# Editing a minibinder against CheY

The target is the chemotaxis response regulator CheY from Anaerosolibacter: MENRDVIIVNDSKFETRILKDILFKLGMNPLISDEYMILRDIKHHRPFMVIVNYILEDSTGDRIIEEIKRKAPKTVCILSSSNLLLMKDFSSSPIDQIMKTPITIDKMKEILKGYLPKKNNQCIKCGKIIQDDFNICPYCGTQLKIRA

The starting design is a 93-residue minibinder: SRRKRKKLQRKILRELAKDPELQEAAINAIEDLEKRGVPKDFVESWVSKVEAGDEEFIVDVLDFVVDSPLEGNPGSELIQKRYKEAEKEYKKQ

Here is the predicted structure of the unmutated complex.
Amino acid sequence: MENRDVIIVNDSKFETRILKDILFKLGMNPLISDEYMILRDIKHHRPFMVIVNYILEDSTGDRIIEEIKRKAPKTVCILSSSNLLLMKDFSSSPIDQIMKTPITIDKMKEILKGYLPKKNNQCIKCGKIIQDDFNICPYCGTQLKIRA
Amino acid sequence: SRRKRKKLQRKILRELAKDPELQEAAINAIEDLEKRGVPKDFVESWVSKVEAGDEEFIVDVLDFVVDSPLEGNPGSELIQKRYKEAEKEYKKQ
Repeated sequence: MENRDVIIVNDSKFETRILKDILFKLGMNPLISDEYMILRDIKHHRPFMVIVNYILEDSTGDRIIEEIKRKAPKTVCILSSSNLLLMKDFSSSPIDQIMKTPITIDKMKEILKGYLPKKNNQCIKCGKIIQDDFNICPYCGTQLKIRA
Repeated sequence: SRRKRKKLQRKILRELAKDPELQEAAINAIEDLEKRGVPKDFVESWVSKVEAGDEEFIVDVLDFVVDSPLEGNPGSELIQKRYKEAEKEYKKQ
């Protein structure tokens, strides 16, 4: 299957759990990092996406995303916040999208589907995001296509 | 600094997490997330961890609520009130 690694950088342990559980339910491979280790973890895992919280212990998420994009310009970088942030306030930053937390599963699905490189569907049984060309869900085994 | 503030916050919240009233407030706050679109089975799982007395998980929930208040939620409001009271009491010492 295509790369489904998503790194989470957030100083709230419960918000991290919310994101992790939602991403896992949708068929992604969530990984946890922090503002100090993220550049090494990017190099090691080469994730499809990173979700970086705006407020961190010593820095802000937009500055972290600038560093990430210098090393890995193809990595999708989402800035998350519990506050309403506007892209116009970050116009000089290489942020791909802003995410308001706590995120809904439907909104997370929309975001993921927008950046996944192959056409995808959602499994009717388990809800994971899967490639359109699969006949059988690789996660739960449900038959997705009926022979005509 | 934010780091120093968060260390103090978690220290205070470990004491508050032992209070059954704050444990119920945490459950009330978790249940509010379902109204905000978090899947019901996640909410049920998290409530079960609080009911099982998972202290570090309870602290994580309280910490989340202090930093991200759930407006209009009674549990969130109680957690905020009790945290501010405990913070003031700690600073007197």

On the target, the site includes helical residues K13, F14, E15, R17, I18, D21, I22, K25 and I105. Nearby loops contribute D11, Y36, the stretch from I55 to D58, P102 and I103. All structures here are computer models, and the binding outcomes are predicted from them rather than measured.

Each design edits the working design, meaning the best so far, and is compared with it.

## 1. V61T

Binder V61, in helix 4, packs on target F14. What happens with threonine here?

The edit is predicted to weaken binding. T61 makes no steady target contact, and binder F42 loses target I22 and K25. Threonine is close to valine in size, but its hydroxyl probably suits an aromatic neighbor less well.

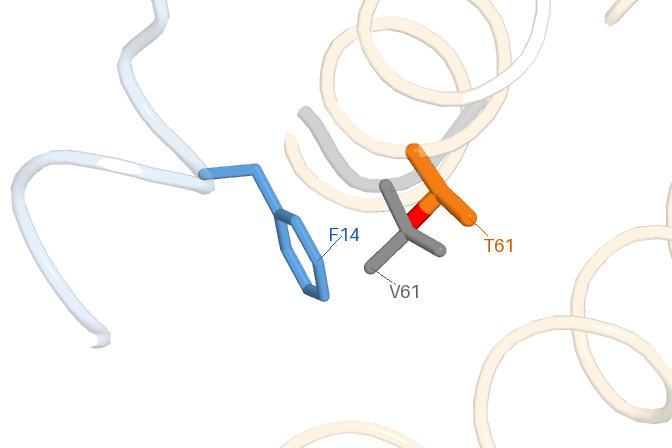
V61T is shown near target F14, with the old side chain gray, the new one orange and target residues blue. Only one of the repeated predictions is pictured each time, with dashes for its possible hydrogen bonds; the text goes by what most predictions agree on, which may be fewer bonds.

## 2. D60G

Binder D60, also in helix 4, rests against target K13. What does removing its side chain do?

Predicted binding weakens sharply. G60 only grazes target F14, and binder R2 loses its salt bridge to target D11. Losing an acid near a lysine may be costly, and glycine could also loosen the helix.

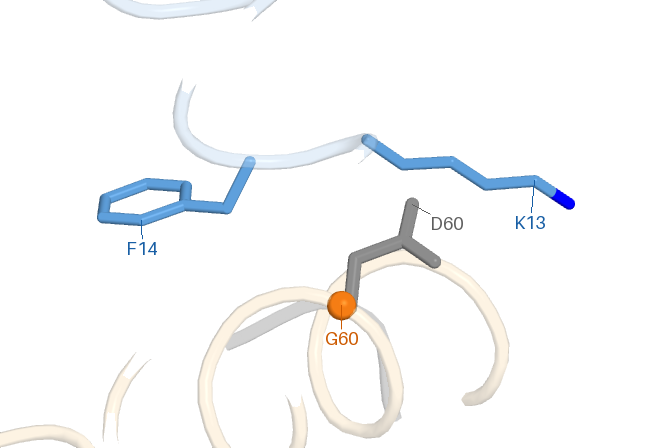
D60G is shown with target K13 and F14.

## 3. R3K

In helix 1, binder R3 hydrogen-bonds to target Y36 and forms a salt bridge with target E57. How does lysine compare?

Binding is predicted to stay about the same, and R3 remains. K3 packs on target E57 without either polar bond, suggesting that those bonds add little.

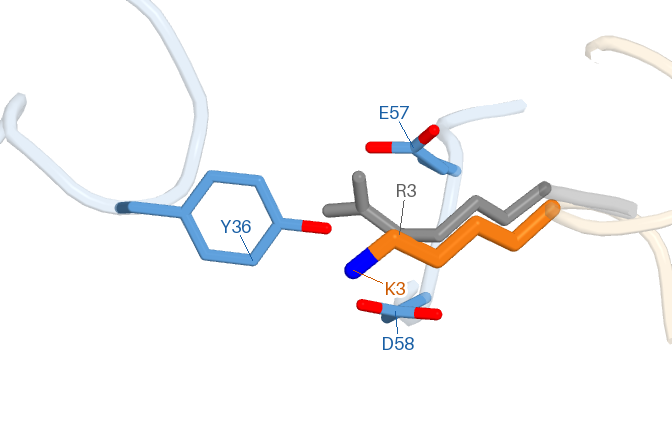
R3K is shown with target Y36, E57 and D58.

## 4. K49Y

Binder K49, in helix 3, lies close to the like charge of target R17. What follows from a change to tyrosine?

The models predict little change in binding, so K49 stays. Y49 removes the charge but hardly reaches R17. Any repulsion there was probably mild.

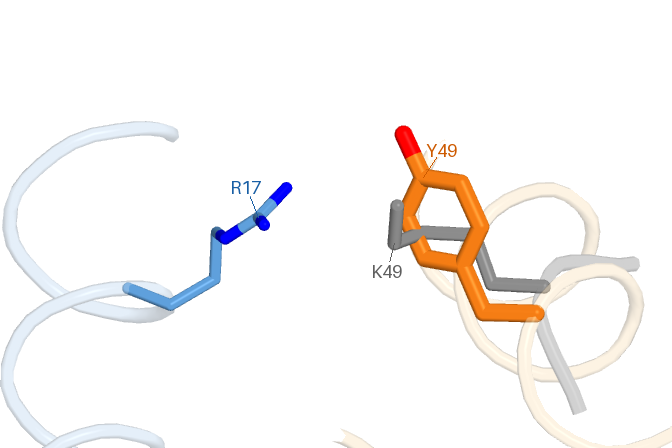
K49Y is shown with target R17.

## 5. W46M

Binder W46, in helix 3, packs on target F14, R17 and I18 and hydrogen-bonds to target D21. How does methionine fare?

It is predicted to weaken binding greatly. M46 touches only F14. The slim chain apparently cannot cover the same surface, and it lacks the ring NH that lets tryptophan donate a hydrogen bond.

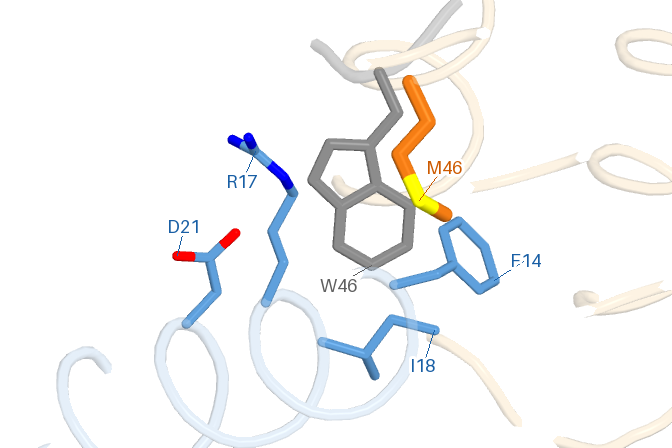
W46M is shown with target F14, R17, I18 and D21.

## 6. V61M

What if binder V61, which packs on target F14, becomes the longer methionine?

A large weakening of binding is predicted. M61 still packs on F14, so the contacts do not explain the drop. A long, flexible chain may fit this space less well than compact valine.

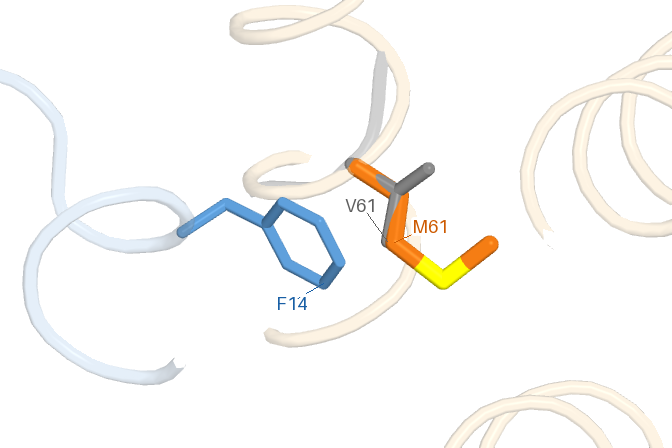
V61M is shown with target F14.

## 7. D60V

Binder D60 touches target K13. What is the effect of a small, branched hydrocarbon in its place?

Valine is predicted to weaken binding severely. V60 packs on target K13 and F14, but binder R2 and R3 lose their salt bridges to target D11 and E57. The added packing seems a poor exchange for the negative charge.

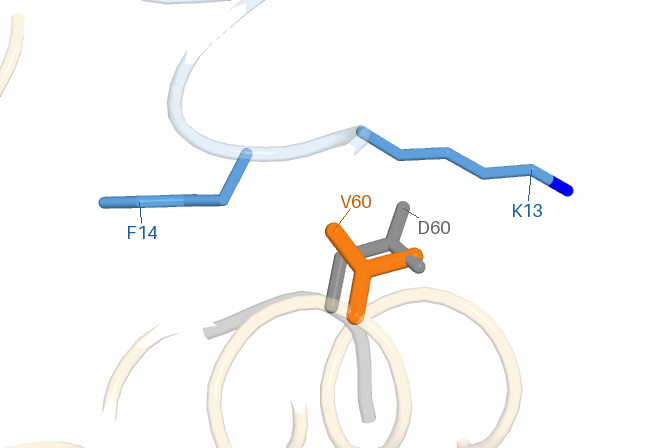
D60V is shown with target K13 and F14.

## 8. V61Y

Binder V61 meets the ring of target F14. How does tyrosine, with a ring of its own, compare?

Modeled binding weakens. Y61 packs on F14 and binder D60 gains a salt bridge to target R17, but binder W46 loses R17 and its hydrogen bond to target D21. The bulky ring may disturb its neighbors. V61 is retained.

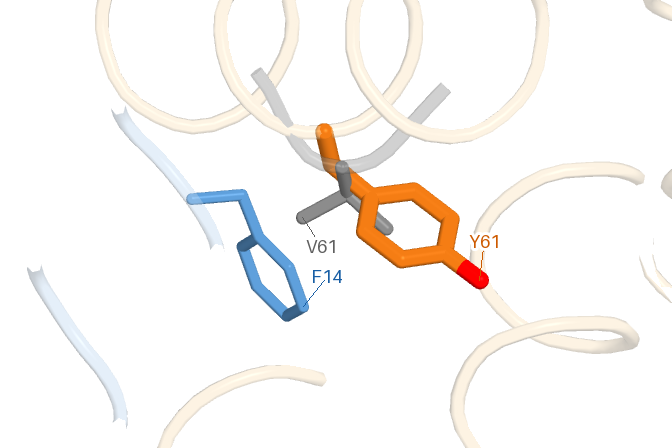
V61Y is shown with target F14.

## 9. F42Q

In helix 3, binder F42 packs on target D21, I22 and K25. What does polar glutamine do here?

This edit is expected to weaken binding. Q42 just brushes D21, and binder W46 loses its hydrogen bond to that residue. An amide is probably a poor cover for I22 and the hydrocarbon stem of K25.

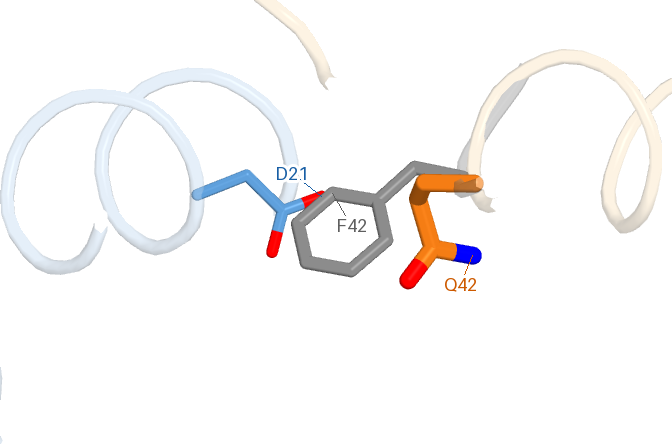
F42Q is shown with target D21, the old binder overlaid on the new pose.

## 10. D60L

What happens when leucine replaces binder D60 against target K13?

The prediction is for much weaker binding. L60 still packs on K13, while binder W46 loses its hydrogen bond to target D21. Glycine, valine and leucine all lack aspartate's charge, which may matter near target K13 and R17 even without a steady salt bridge.

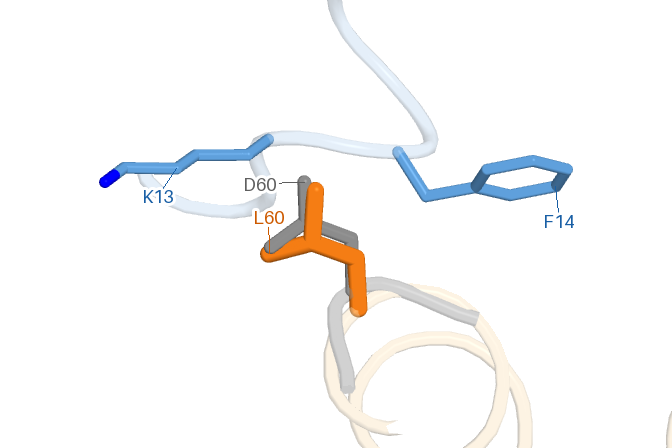
D60L is shown with target K13 and F14.

## 11. V38I

Binder V38 sits in a loop and makes only glancing contact with target I103. What does the slightly longer isoleucine do?

It is predicted to strengthen binding, and V38I enters the working design. I38 lightly touches target I18 and I22 as well as I103. The extra carbon may help fill a hydrophobic gap, though such faint contacts leave the reason uncertain.

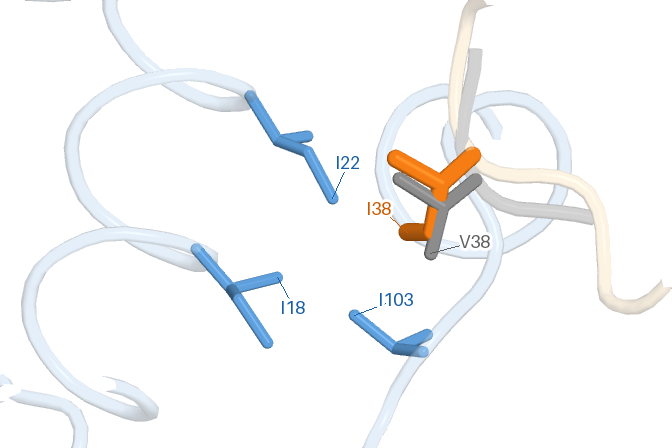
V38I is shown with target I18, I22 and I103.

## 12. W46M

With I38 in place, binder W46 packs on target F14, R17, I18 and D21 and hydrogen-bonds to D21. How does methionine do in this setting?

Again it is predicted to weaken binding, though less steeply. M46 keeps only F14, and a salt bridge gained between binder D41 and target K25 does not make up the loss. The broad ring still appears important, and W46 stays.

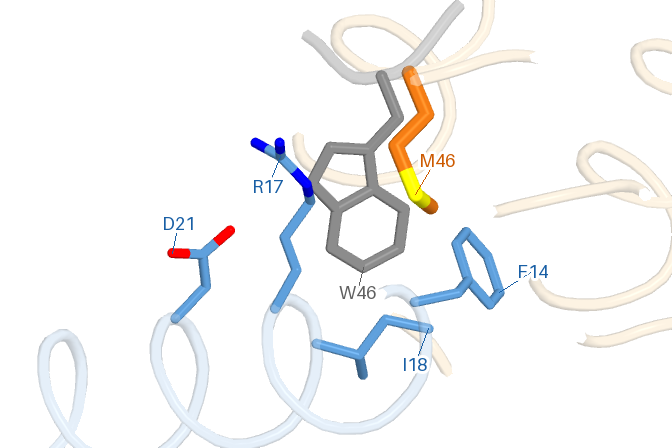
W46M is shown with target F14, R17, I18 and D21.

## 13. R2H

Binder R2, in helix 1, forms a salt bridge with target D11, packs on target I55 and E57, and hydrogen-bonds to the backbone of target L56. What changes with histidine?

Predicted binding holds roughly level, so R2 is kept. H2 hydrogen-bonds to D11 and preserves the packing, which seems enough to stand in for arginine.

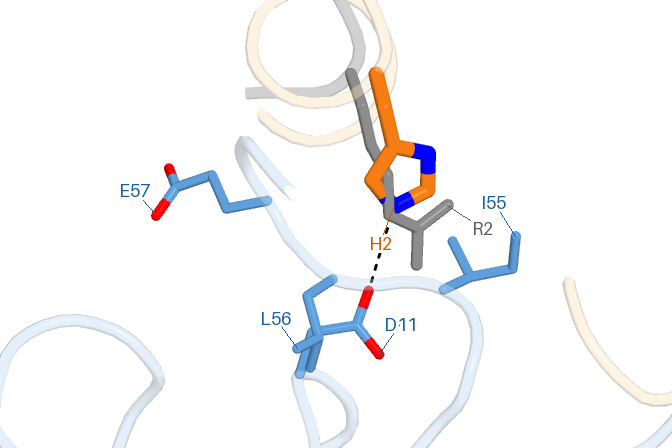
R2H is shown with target D11, I55, L56 and E57.

## 14. F57I

Binder F57, in helix 4, packs on target F14. What comes of trading its ring for isoleucine?

No clear change in binding is predicted, and F57 remains. I57 packs on target F14 and R17, while binder D60 gains a salt bridge to R17. Hydrophobic contact here apparently does not require a ring.

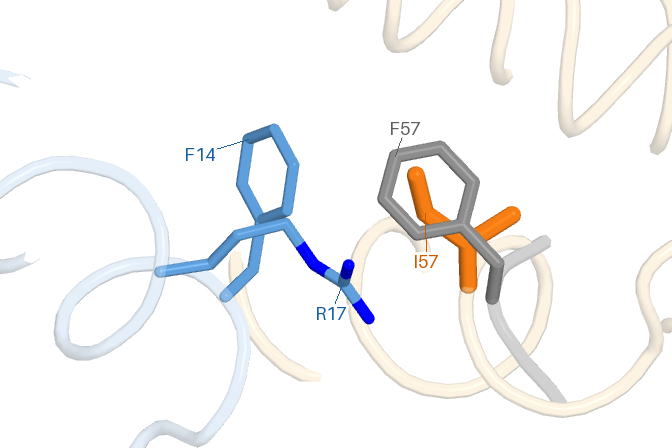
F57I is shown with target F14 and R17.

## 15. F42L

Binder F42 lies across target D21, I22 and K25. How does leucine fare there?

The edit is predicted to strengthen binding and is carried forward, making the working design V38I+F42L. L42 keeps the same partners, while target K25 gains packing from binder P39 and a salt bridge from binder D41. The smaller hydrophobic chain may let these neighbors settle closer.

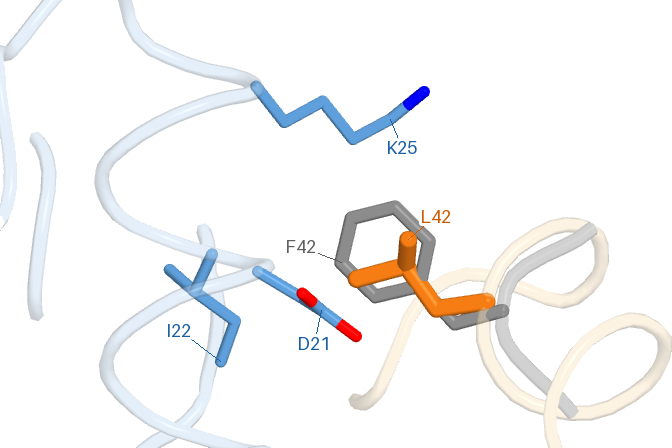
F42L is shown with target D21, I22 and K25.

## 16. L42K

Binder L42 packs on target D21, I22 and K25. What happens with a positively charged lysine?

Binding is predicted to weaken substantially, so L42 stays. K42 forms a salt bridge with D21 but gives up I22 and K25, and binder D41 loses its bridge to K25. As with glutamine, lost hydrophobic cover is the likely cost, perhaps compounded by repulsion from K25.

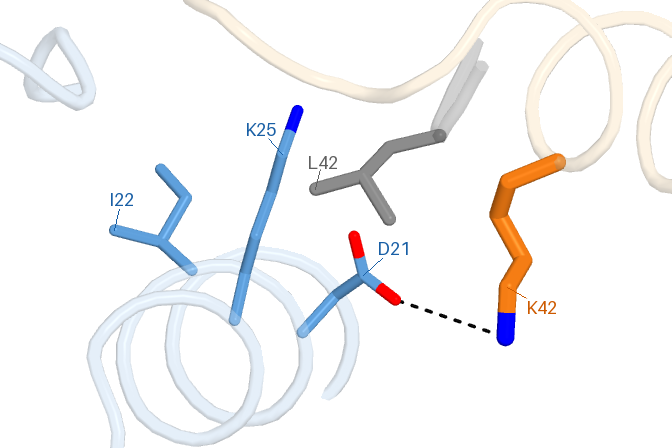
L42K is shown with target D21, I22 and K25.

## The final design

The best design overall is V38I+F42L: SRRKRKKLQRKILRELAKDPELQEAAINAIEDLEKRGIPKDLVESWVSKVEAGDEEFIVDVLDFVVDSPLEGNPGSELIQKRYKEAEKEYKKQ

It is predicted to bind far more strongly than the starting design, and its interface is modeled with confidence.

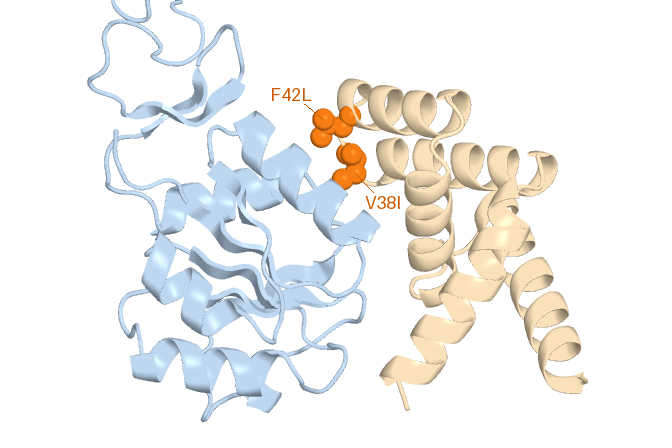
The whole final complex is shown with the target pale blue, the binder pale orange and the side chains that differ from the start as orange spheres.

## What this target wants from a binder

The predictions favor well-fitted hydrophobic cover over target F14, I18 and I22. Binder W46 is central, spanning F14, R17 and I18 while hydrogen-bonding to D21. Binder position 61 does best with compact valine against F14, position 42 with leucine over I22 and K25, and position 38 with isoleucine rather than valine. Binder L33 and F64 also pack on F14, but are not varied here.

Among the polar positions, the models favor keeping binder D60 beside target K13. Binder D41 pairs with target K25, though no edit tests it directly. There is more freedom at binder positions 2, 3, 49 and 57, where histidine, lysine, tyrosine and isoleucine, respectively, make little predicted difference.

The predictions argue against trading W46 for methionine, removing the acid at 60, placing a polar or larger residue at 61, or putting a polar or positive residue at 42, even one that gains a salt bridge.